# Mutating a minibinder against ribonuclease P protein

The target is the ribonuclease P protein component from Planctomycetota.

Target sequence: MTTYKFSKKSRISSKNDFKAIMDYKLFFRNELMTLYMAPKIRAESRFAVSISSKTAPAAVRNRLKRLAREAFRLSRDEIAGDFDYFIIYSARLSKRADSDINPVRGKKSKMSGGRNNQSASNGIKKITLSEVKRGFVTLAEQGRRRFEKEQNK

Starting minibinder: SEEEEAEKYVNIMQDAVQDMLEDRLEERLKGKLSKKERERAIRRMERRYRRAMRRKRREVKRKGGSQEEIFDYLFDYLEQN

Predicted complex (target, then binder):
């Protein structure tokens, strides 16, 4: 029977912990977030998440932070346990371009971005736990692979 | 430039620390104050934090200090609050 200790709050809070992550400069981005990671400096892998107040109202930000914390908890078996993880949600999540959604015929036809961005098409309020978890796990795996590559050289 | 990259990095961290301060304050006040009262307290904390950061940035610039000093101050502030 596996004893799972990560149900406790594993929050990064000290200056040294944050400096260690940010100075390590191992980070990857997708349309939802930037993930910073570094080898842990304490006994337990720890987690932090942040989202700028410029991105969304407090209720939306709080929901997104809860989703990130749940994604971390649910991913413990899928991600390396010897890293600290820090998520910063992308400021681009605030972008809602209502003025260009239904252009009048003959006025303009440009649609910025060109590519269908899931975050933009789903709206920030519709981002799901599944999307956050998938994005987080994918980025964490990229970081682990980069780390192992550097260690094996 | 190196100074521009360092400043961009510190700006990102200032926003991150603000959000963490909000979380800590919300947790501390939950169950003690109404939702509206908590929102007001958070706005007061944000104003105080931004004021402190402007003061610190001016001080560091006046003394010819580095972005690292501002970075350290951000997390010292987080630990104290």
């Amino acid at each position: 029977m596996t004893t799972y200790k990560f149900s406790k709050k594993s929050r990064i809070s000290s200056k040294n912990d944050f400096k260690a992550i940010m100075d390590y400069k191992l980070f990857f981005r997708n349309e939802l977030m930037t993930l910073y990671m570094a080898p842990k400096i304490r006994a337990e892998s720890r987690f932090a998440v942040s989202i700028s107040s410029k991105t969304a109202p407090a209720a939306v930000r709080n929901r997104l932070k809860r989703l990130a914390r749940e994604a971390f908890r649910l991913s413990r078996d899928e991600i390396a346990g010897d890293f600290d993880y820090f998520i910063i949600y992308s400021a681009r999540l605030s972008k809602r371009a209502d003025s260009d959604i239904n252009p009048v015929r003959g006025k303009k036809s440009k649609m910025s971005g060109g590519r269908n961005n899931q975050s933009a098409s789903n709206g920030i309020k519709k981002i799901t736990l599944s999307e956050v978890k998938r994005g987080f796990v994918t980025l964490a795996e990229q970081g682990r692979r980069r780390f192992e590559k550097e260690q094996n050289k | 430039s190196e100074e521009e990259e360092a400043e961009k990095y510190v700006n990102i961290m200032q926003d991150a620390v603000q959000d963490m301060l909000e979380d800590r304050l919300e947790e501390r006040l939950k169950g003690k104050l109404s939702k509206k009262e908590r929102e007001r307290a958070i706005r007061r904390m944000e104003r105080r934090y931004r004021r402190a950061m402007r003061r610190k940035r001016r001080e560091v610039k006046r003394k010819g200090g580095s972005q690292e000093e501002i970075f350290d101050y951000l997390f010292d502030y987080l630990e104290q609050n």

All structures and binding changes described here are computational predictions, not experimental observations.

## Design 1: Y9I + D23K + F75H

Y9I + D23K + F75H is predicted to be strongly deleterious against the starting baseline, and yields no reliable binding pose. In the baseline, binder Tyr9 rests on target Met22, binder Asp23 forms salt bridges with target Lys65 and Arg69, and binder Phe75 lies against target Lys15 and Phe18. Placing a lysine beside positive charges while altering aromatic contacts could harm the interface in several ways, which this design cannot separate.

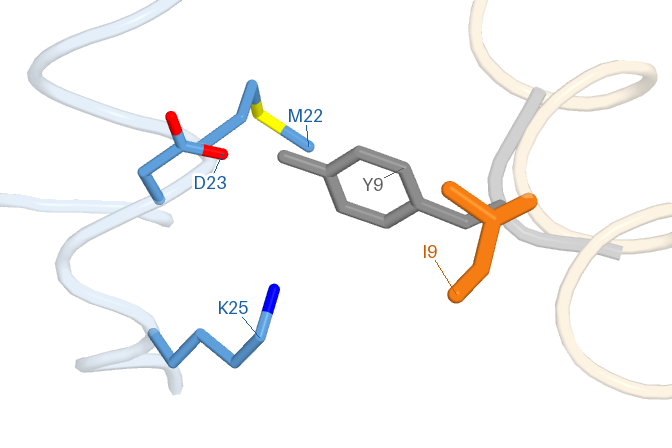
Y9I laid onto the baseline pose, with the old side chain in gray, the new one in orange, and target Met22, Asp23 and Lys25 in blue. These views use one predicted model apiece and draw its polar contacts as dashes; the discussion ignores those that don't recur across predictions.

## Design 2: M13L + D23N

M13L + D23N also ranks far worse, with no trustworthy pose. Both positions lie on the binder's first helix. Leucine branches where Met13 reaches flexibly toward target Met22 and Phe86, and asparagine lacks the charge that Asp23 offers target Lys65 and Arg69. Losing that charge is common to both designs so far, but neither tests it alone.

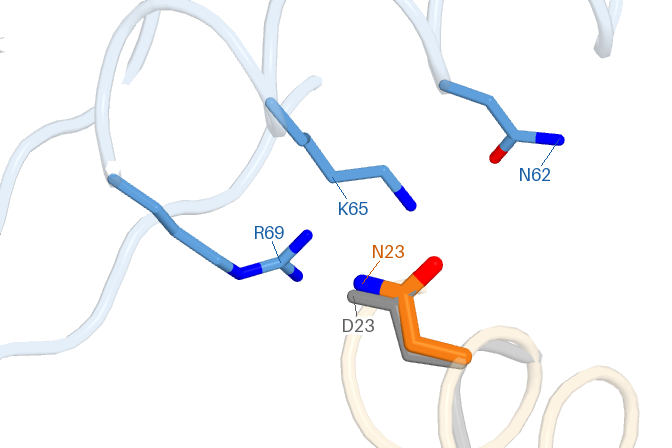
D23N overlaid on the baseline pose, near target Asn62, Lys65 and Arg69.

## Design 3: M20K

M20K is computed to be unfavorable. Binder Met20 sits against the ring of target Phe18, whereas lysine gives up that contact and hydrogen-bonds to the backbone of target Ile12. Other contacts rearrange, and the salt bridge from binder Asp76 to target Lys15 disappears. The new hydrogen bond probably does not repay the lost nonpolar packing, so the starting design remains the baseline.

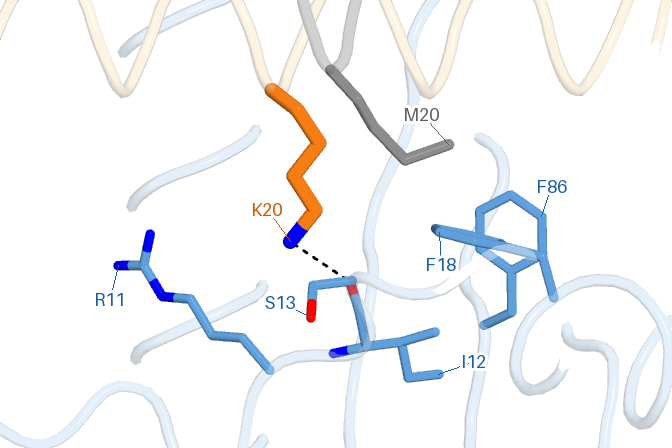
M20K with target Arg11, Ile12, Ser13, Phe18 and Phe86.

## Design 4: Y9Q + F71H + D76E

Y9Q + F71H + D76E is predicted to be beneficial and becomes the baseline. Binder Gln9 still touches target Met22, though without tyrosine's hydrogen bonds to the target backbone. On the third helix, His71 leans on target Lys15 where Phe71 met Lys19, and Glu76 makes no lasting contact in place of Asp76's salt bridge.

The binder also shifts. Its Ile12 now meets target Met22 and Phe86, and its Met13 trades target Phe86 for Phe18, while its Asp72 loses a salt bridge to target Lys19. Better seating of the first helix on this hydrophobic patch may explain the gain, but no single mutation can be credited.

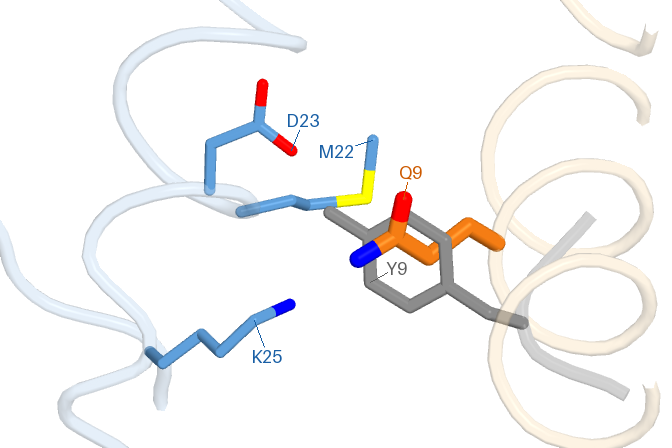
Y9Q beside target Met22, Asp23 and Lys25.

## Design 5: I12Y + M13F + E46M

I12Y + M13F + E46M is predicted to destabilize the complex severely, leaving the pose uncertain. In the baseline, binder Ile12 nestles among target Met22, Tyr36, Phe86 and Ile88, and binder Met13 covers target Phe18, Lys19 and Met22. Aromatic rings may be too bulky for these spaces. However, the design also removes the salt bridge between Glu46, on the binder's second helix, and target Arg61.

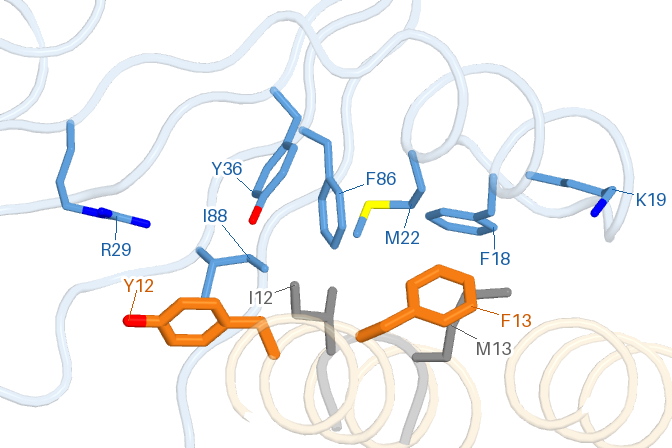
I12Y and M13F among target Phe18, Lys19, Met22, Tyr36, Phe86 and Ile88.

## Design 6: D19N

D19N ranks far better and is carried forward. Asp19, on the binder's first helix, lies against target Ser50 and Lys65, hydrogen-bonds to the backbone of target Ile51, and forms a salt bridge with Lys65. Asparagine preserves the packing and the backbone bond, and replaces the salt bridge with hydrogen bonds to Ser50 and Lys65.

An amide both donates and accepts hydrogen bonds, and it costs less to remove from water than a carboxylate. That likely suits this spot at the end of a target strand. Even beside a lysine, a negative charge is not always the preferred partner.

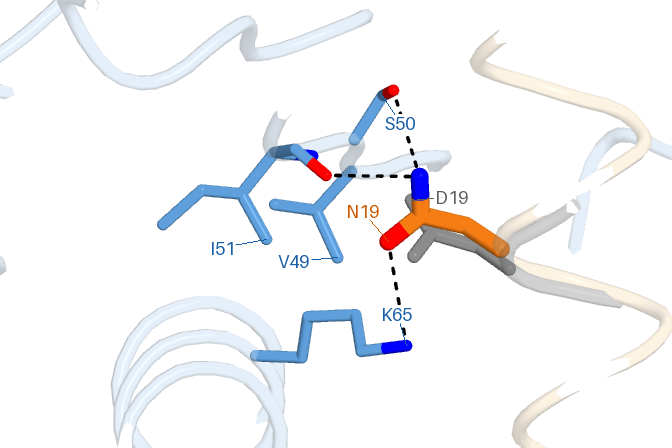
D19N with target Val49, Ser50, Ile51 and Lys65.

## Design 7: H71F

H71F, which restores the original residue, is predicted to be neutral. Binder His71 touches target Lys15, and phenylalanine reaches Lys19 as well, while a hydrogen bond from binder Gln9 to target Asp23 is lost. Either ring seems acceptable here, which suggests that histidine was not the main source of the gain in design 4. The baseline keeps His71.

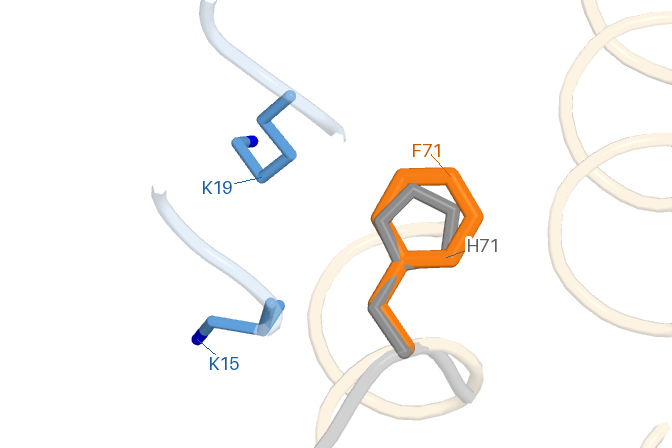
H71F next to target Lys15 and Lys19.

## Design 8: N19L + E22D + E26D

N19L + E22D + E26D is computed to be highly unfavorable, and no dependable pose emerges. Leucine's side chain cannot reproduce the hydrogen bonds of binder Asn19 to target Ser50, Ile51 and Lys65. Shortening binder Glu22 may also pull its charge away from target Arg61 and Lys65, while binder Glu26 only grazes target Asn62 to begin with. The first two changes are plausible causes, though neither is isolated.

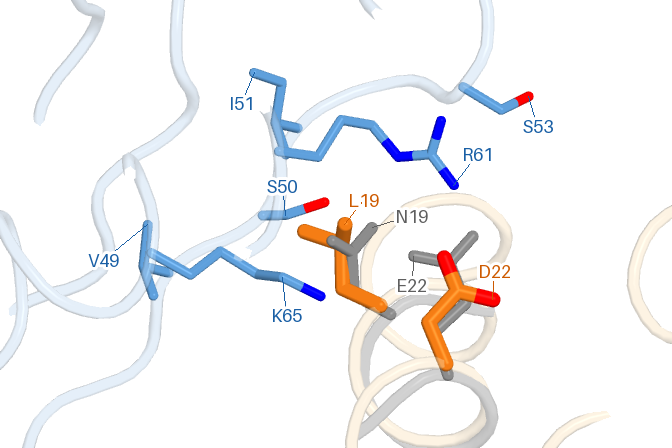
N19L and E22D superimposed on the baseline pose, with target Ser50, Ile51, Arg61 and Lys65.

## Design 9: F75Q

F75Q is predicted to be strongly deleterious. Phe75, on the binder's third helix, spreads across target Ser14, Lys15 and Phe18. Glutamine stays against Lys15 and hydrogen-bonds to its backbone, but lets go of Ser14 and Phe18. Binder Glu68 also loses its salt bridges to target Lys15 and Lys19. Despite some new packing from the first helix, the broad nonpolar ring appears hard to replace.

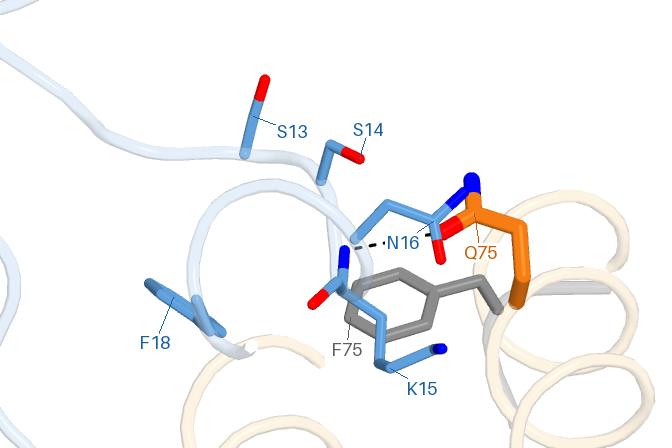
F75Q with target Ser13, Ser14, Lys15, Asn16 and Phe18.

## Design 10: E26D + E46M

E26D + E46M ranks much worse than the baseline. Binder Glu26 loses its marginal touch on target Asn62, and binder Glu46 loses its salt bridge to target Arg61. Neither replacement finds a steady partner. These modest changes in contact do not readily explain so large a predicted penalty.

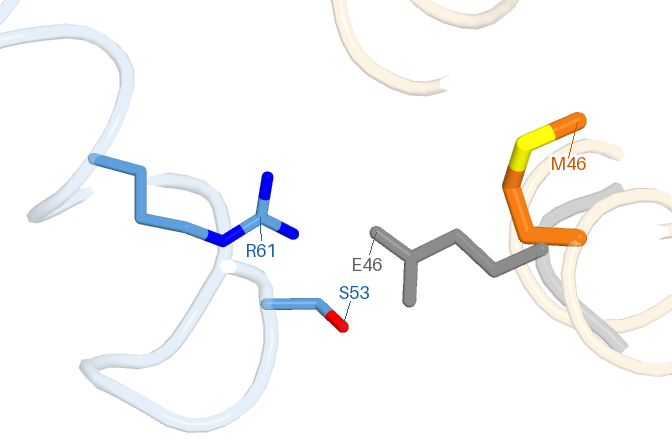
E46M near target Ser53 and Arg61.

## Design 11: E26S

E26S leaves predicted binding essentially unchanged and is not retained. Serine makes no persistent contact where binder Glu26 brushed target Asn62. This position at the edge of the interface evidently needs neither the length nor the charge of glutamate.

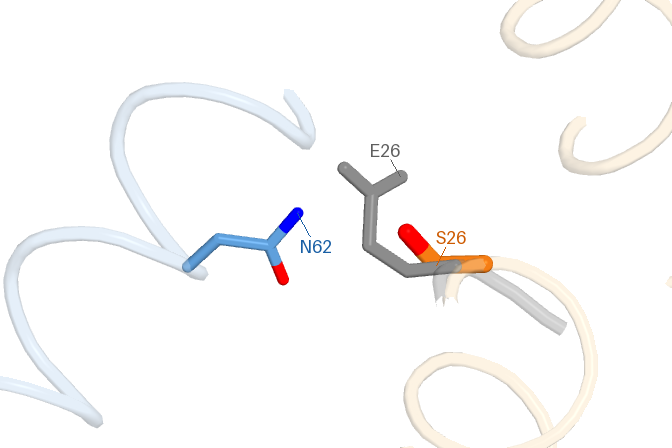
E26S beside target Asn62.

## Design 12: E68T + L78I

E68T + L78I is predicted to destabilize the complex substantially. Threonine is short and uncharged, and it forfeits the salt bridges from binder Glu68 to target Lys15 and Lys19. Ile78 loses leucine's faint contact with target Ser13, and binder Ile12 slips off target Phe86. The lost charge pairing is a likely contributor, although both new residues are also beta-branched and could strain the third helix.

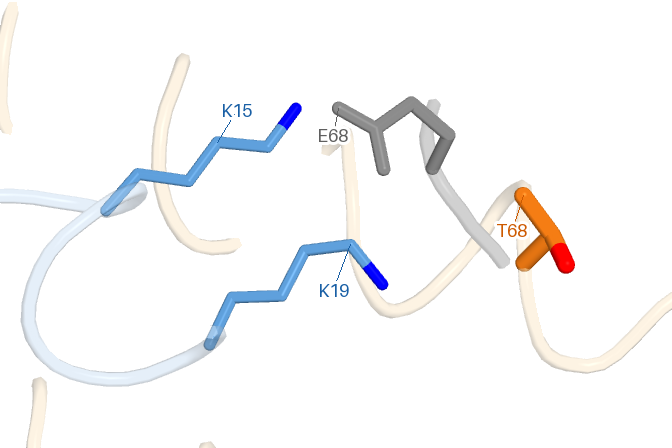
E68T with target Lys15 and Lys19.

## Design 13: F75N

F75N is computed to be very unfavorable. Binder Asn75 touches target Lys15 and hydrogen-bonds to target Asn16, but abandons the ring's contacts with Ser14 and Phe18. The salt bridges of binder Glu68 and Asp72 vanish too. As with glutamine, new polar bonds fail to compensate, supporting the inference that Phe75 both covers target Phe18 and positions the third helix for charge pairing.

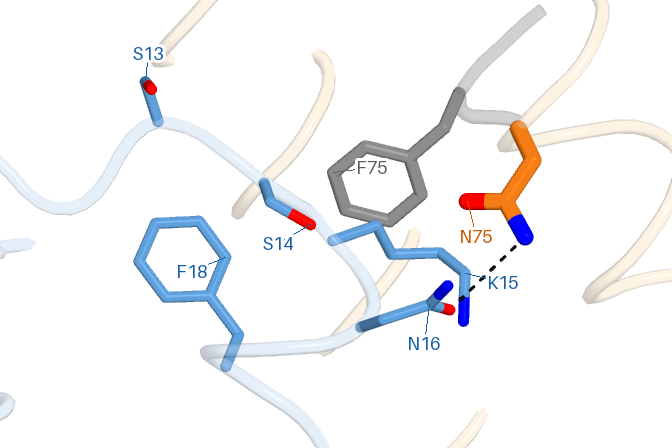
F75N with target Ser13, Ser14, Lys15, Asn16 and Phe18.

## Design 14: D72S

D72S ranks about level with the baseline, which keeps Asp72. The salt bridge from this binder residue to target Lys15 becomes a hydrogen bond from serine. A neutral polar partner seems sufficient, perhaps because binder Glu68 already supplies a negative charge to the same lysine.

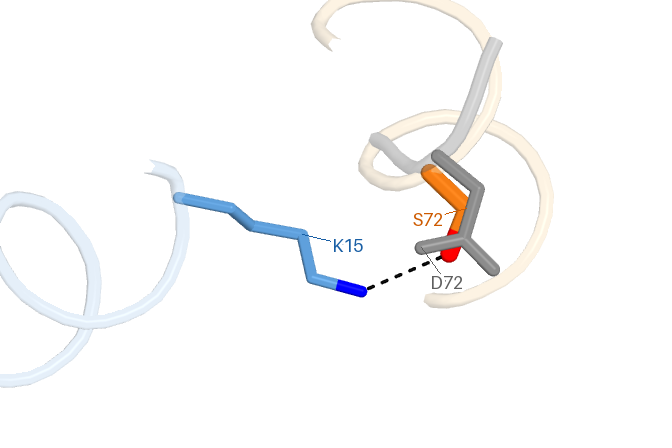
D72S next to target Lys15.

## Design 15: E39L + L78Y

E39L + L78Y is predicted to stabilize the complex, and both mutations enter the baseline. On the binder's second helix, Glu39 scarcely reaches target Ala59, whereas leucine settles against Ala58 and Ala59. These small nonpolar residues offer a carboxylate no charge partner but make a natural surface for leucine.

Binder Tyr78 has no steady contact in place of leucine's light touch on target Ser13, and binder Met13 gains contact with target Lys19. The contacts point toward Leu39, but the two mutations are not tested separately.

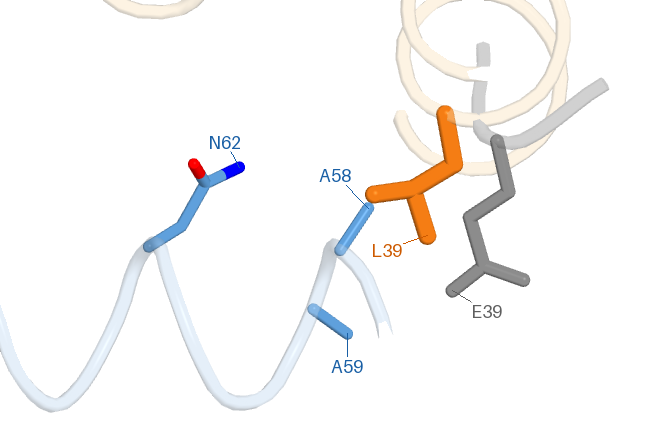
E39L with target Ala58, Ala59 and Asn62.

## Design 16: M13Q + D23R + F75L

M13Q + D23R + F75L ranks far worse and gives no credible pose. Binder Met13, which covers target Phe18, Lys19 and Met22, becomes polar. Binder Asp23 turns positive opposite target Lys65 and Arg69, and binder Phe75 loses its ring beside target Phe18. Any of these could be costly, so the result does not show whether leucine alone would serve at position 75.

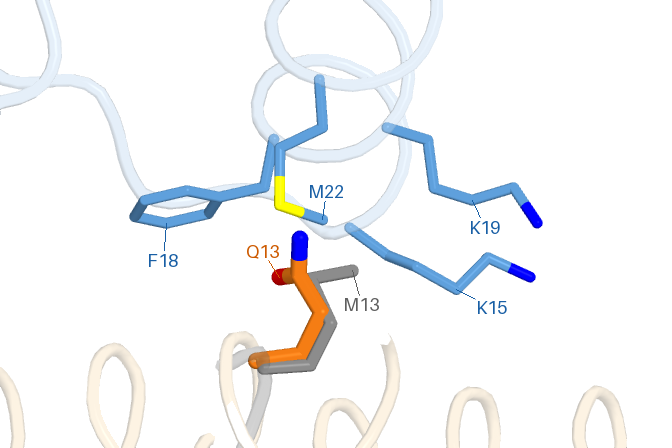
M13Q placed on the baseline pose, with target Lys15, Phe18, Lys19 and Met22.

## Design 17: M20A + E46V + E68D

M20A + E46V + E68D is predicted to be severely deleterious, with the pose again unresolved. Alanine is probably too small to fill the place of binder Met20 against target Ser13 and Phe18. Valine cannot keep the salt bridge from binder Glu46 to target Arg61, and aspartate may fall short of target Lys15 and Lys19, which binder Glu68 reaches.

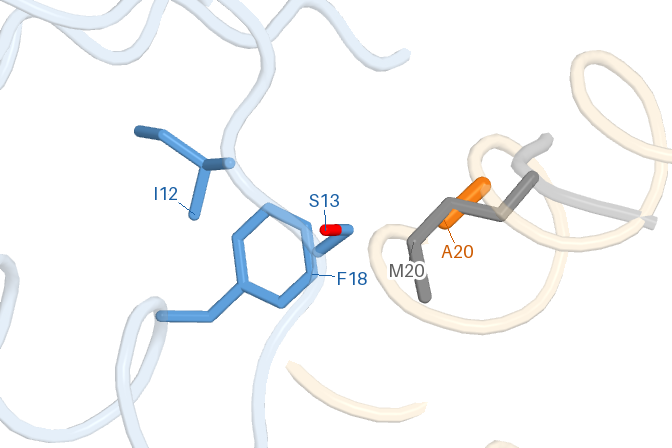
M20A near target Ile12, Ser13 and Phe18.

## Design 18: E46V

E46V by itself is computed to be neutral and is not adopted. Valine only skims target Arg61, while the backbone of binder Asn19 gains a hydrogen bond to target Lys65. The Glu46 salt bridge thus appears dispensable, possibly because binder Glu22 also pairs with Arg61. This shifts suspicion in design 17 toward M20A and E68D, and suggests that losing this bridge does not alone explain designs 5 and 10.

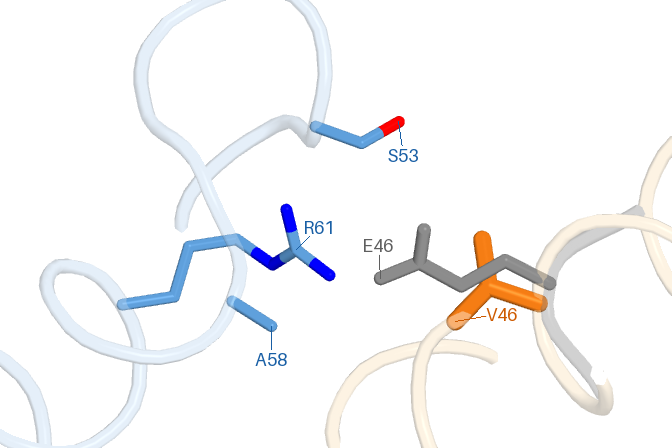
E46V with target Ser53, Ala58 and Arg61.

## Design 19: I12K + E68Q + H71F

I12K + E68Q + H71F is predicted to destabilize the complex greatly, and the binder has no convincing pose. Lysine puts a charge where binder Ile12 fits against target Met22, Phe86 and Ile88, and glutamine removes the charge facing target Lys15 and Lys19. Binder His71 only brushes those lysines, and H71F was neutral in design 7, so the other two mutations are the likelier causes.

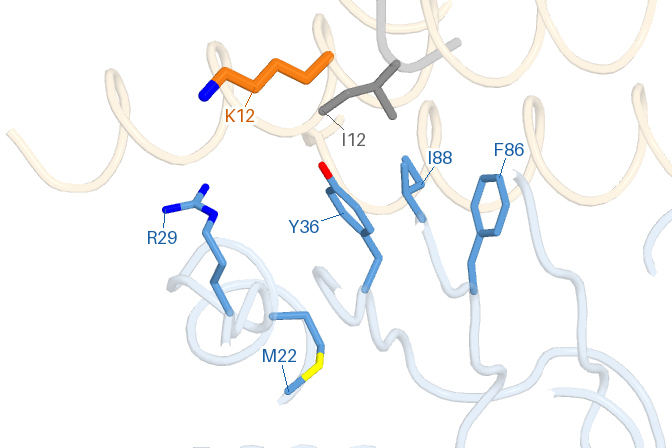
I12K among target Met22, Arg29, Tyr36, Phe86 and Ile88.

## The final design

The best design overall is design 15, which carries Y9Q + D19N + E39L + F71H + D76E + L78Y. It ranks far better than the start, and its interface is modelled with confidence.

Final minibinder: SEEEEAEKQVNIMQDAVQNMLEDRLEERLKGKLSKKERLRAIRRMERRYRRAMRRKRREVKRKGGSQEEIHDYLFEYYEQN

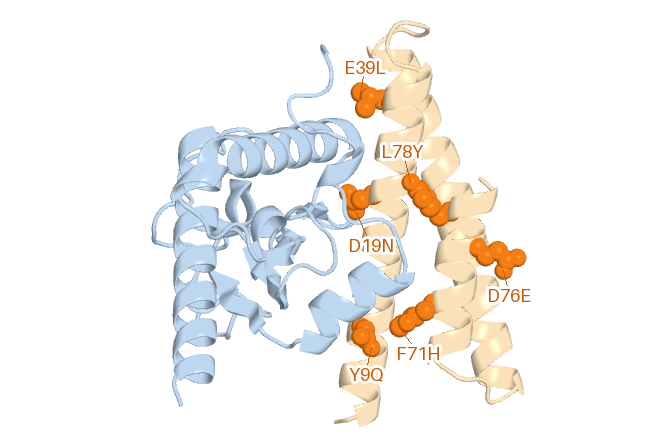
The final complex, with the target in pale blue, the binder in pale orange, and side chains that differ from the start as orange spheres.

## What this target wants from a binder

The predictions favor nonpolar cover for the patch around target Phe18, Met22, Phe86 and Ile88, supplied by binder Ile12, Met13, Met20 and Phe75. Single mutations argue against polar amides at position 75 and lysine at position 20. Combined mutations suggest avoiding bulky rings or polar groups at positions 12 and 13.

The clearest predicted gain comes from a neutral amide at binder position 19, where asparagine hydrogen-bonds to target Ser50, Ile51 and Lys65. Leu39 against target Ala58 and Ala59, and Gln9 beside target Met22, also belong to favored designs, though neither is tested alone.

Around these contacts, the predictions favor keeping acids opposite the target's basic residues: binder Glu22 for Arg61 and Lys65, binder Asp23 for Lys65 and Arg69, and binder Glu68 for Lys15 and Lys19. Every design that shortens, neutralizes or reverses one of them ranks far worse, always alongside other mutations. Other binder positions are more forgiving, with Ser26, Val46, Phe71 and Ser72 each predicted to be neutral, although Asp26 and Met46 together are best avoided.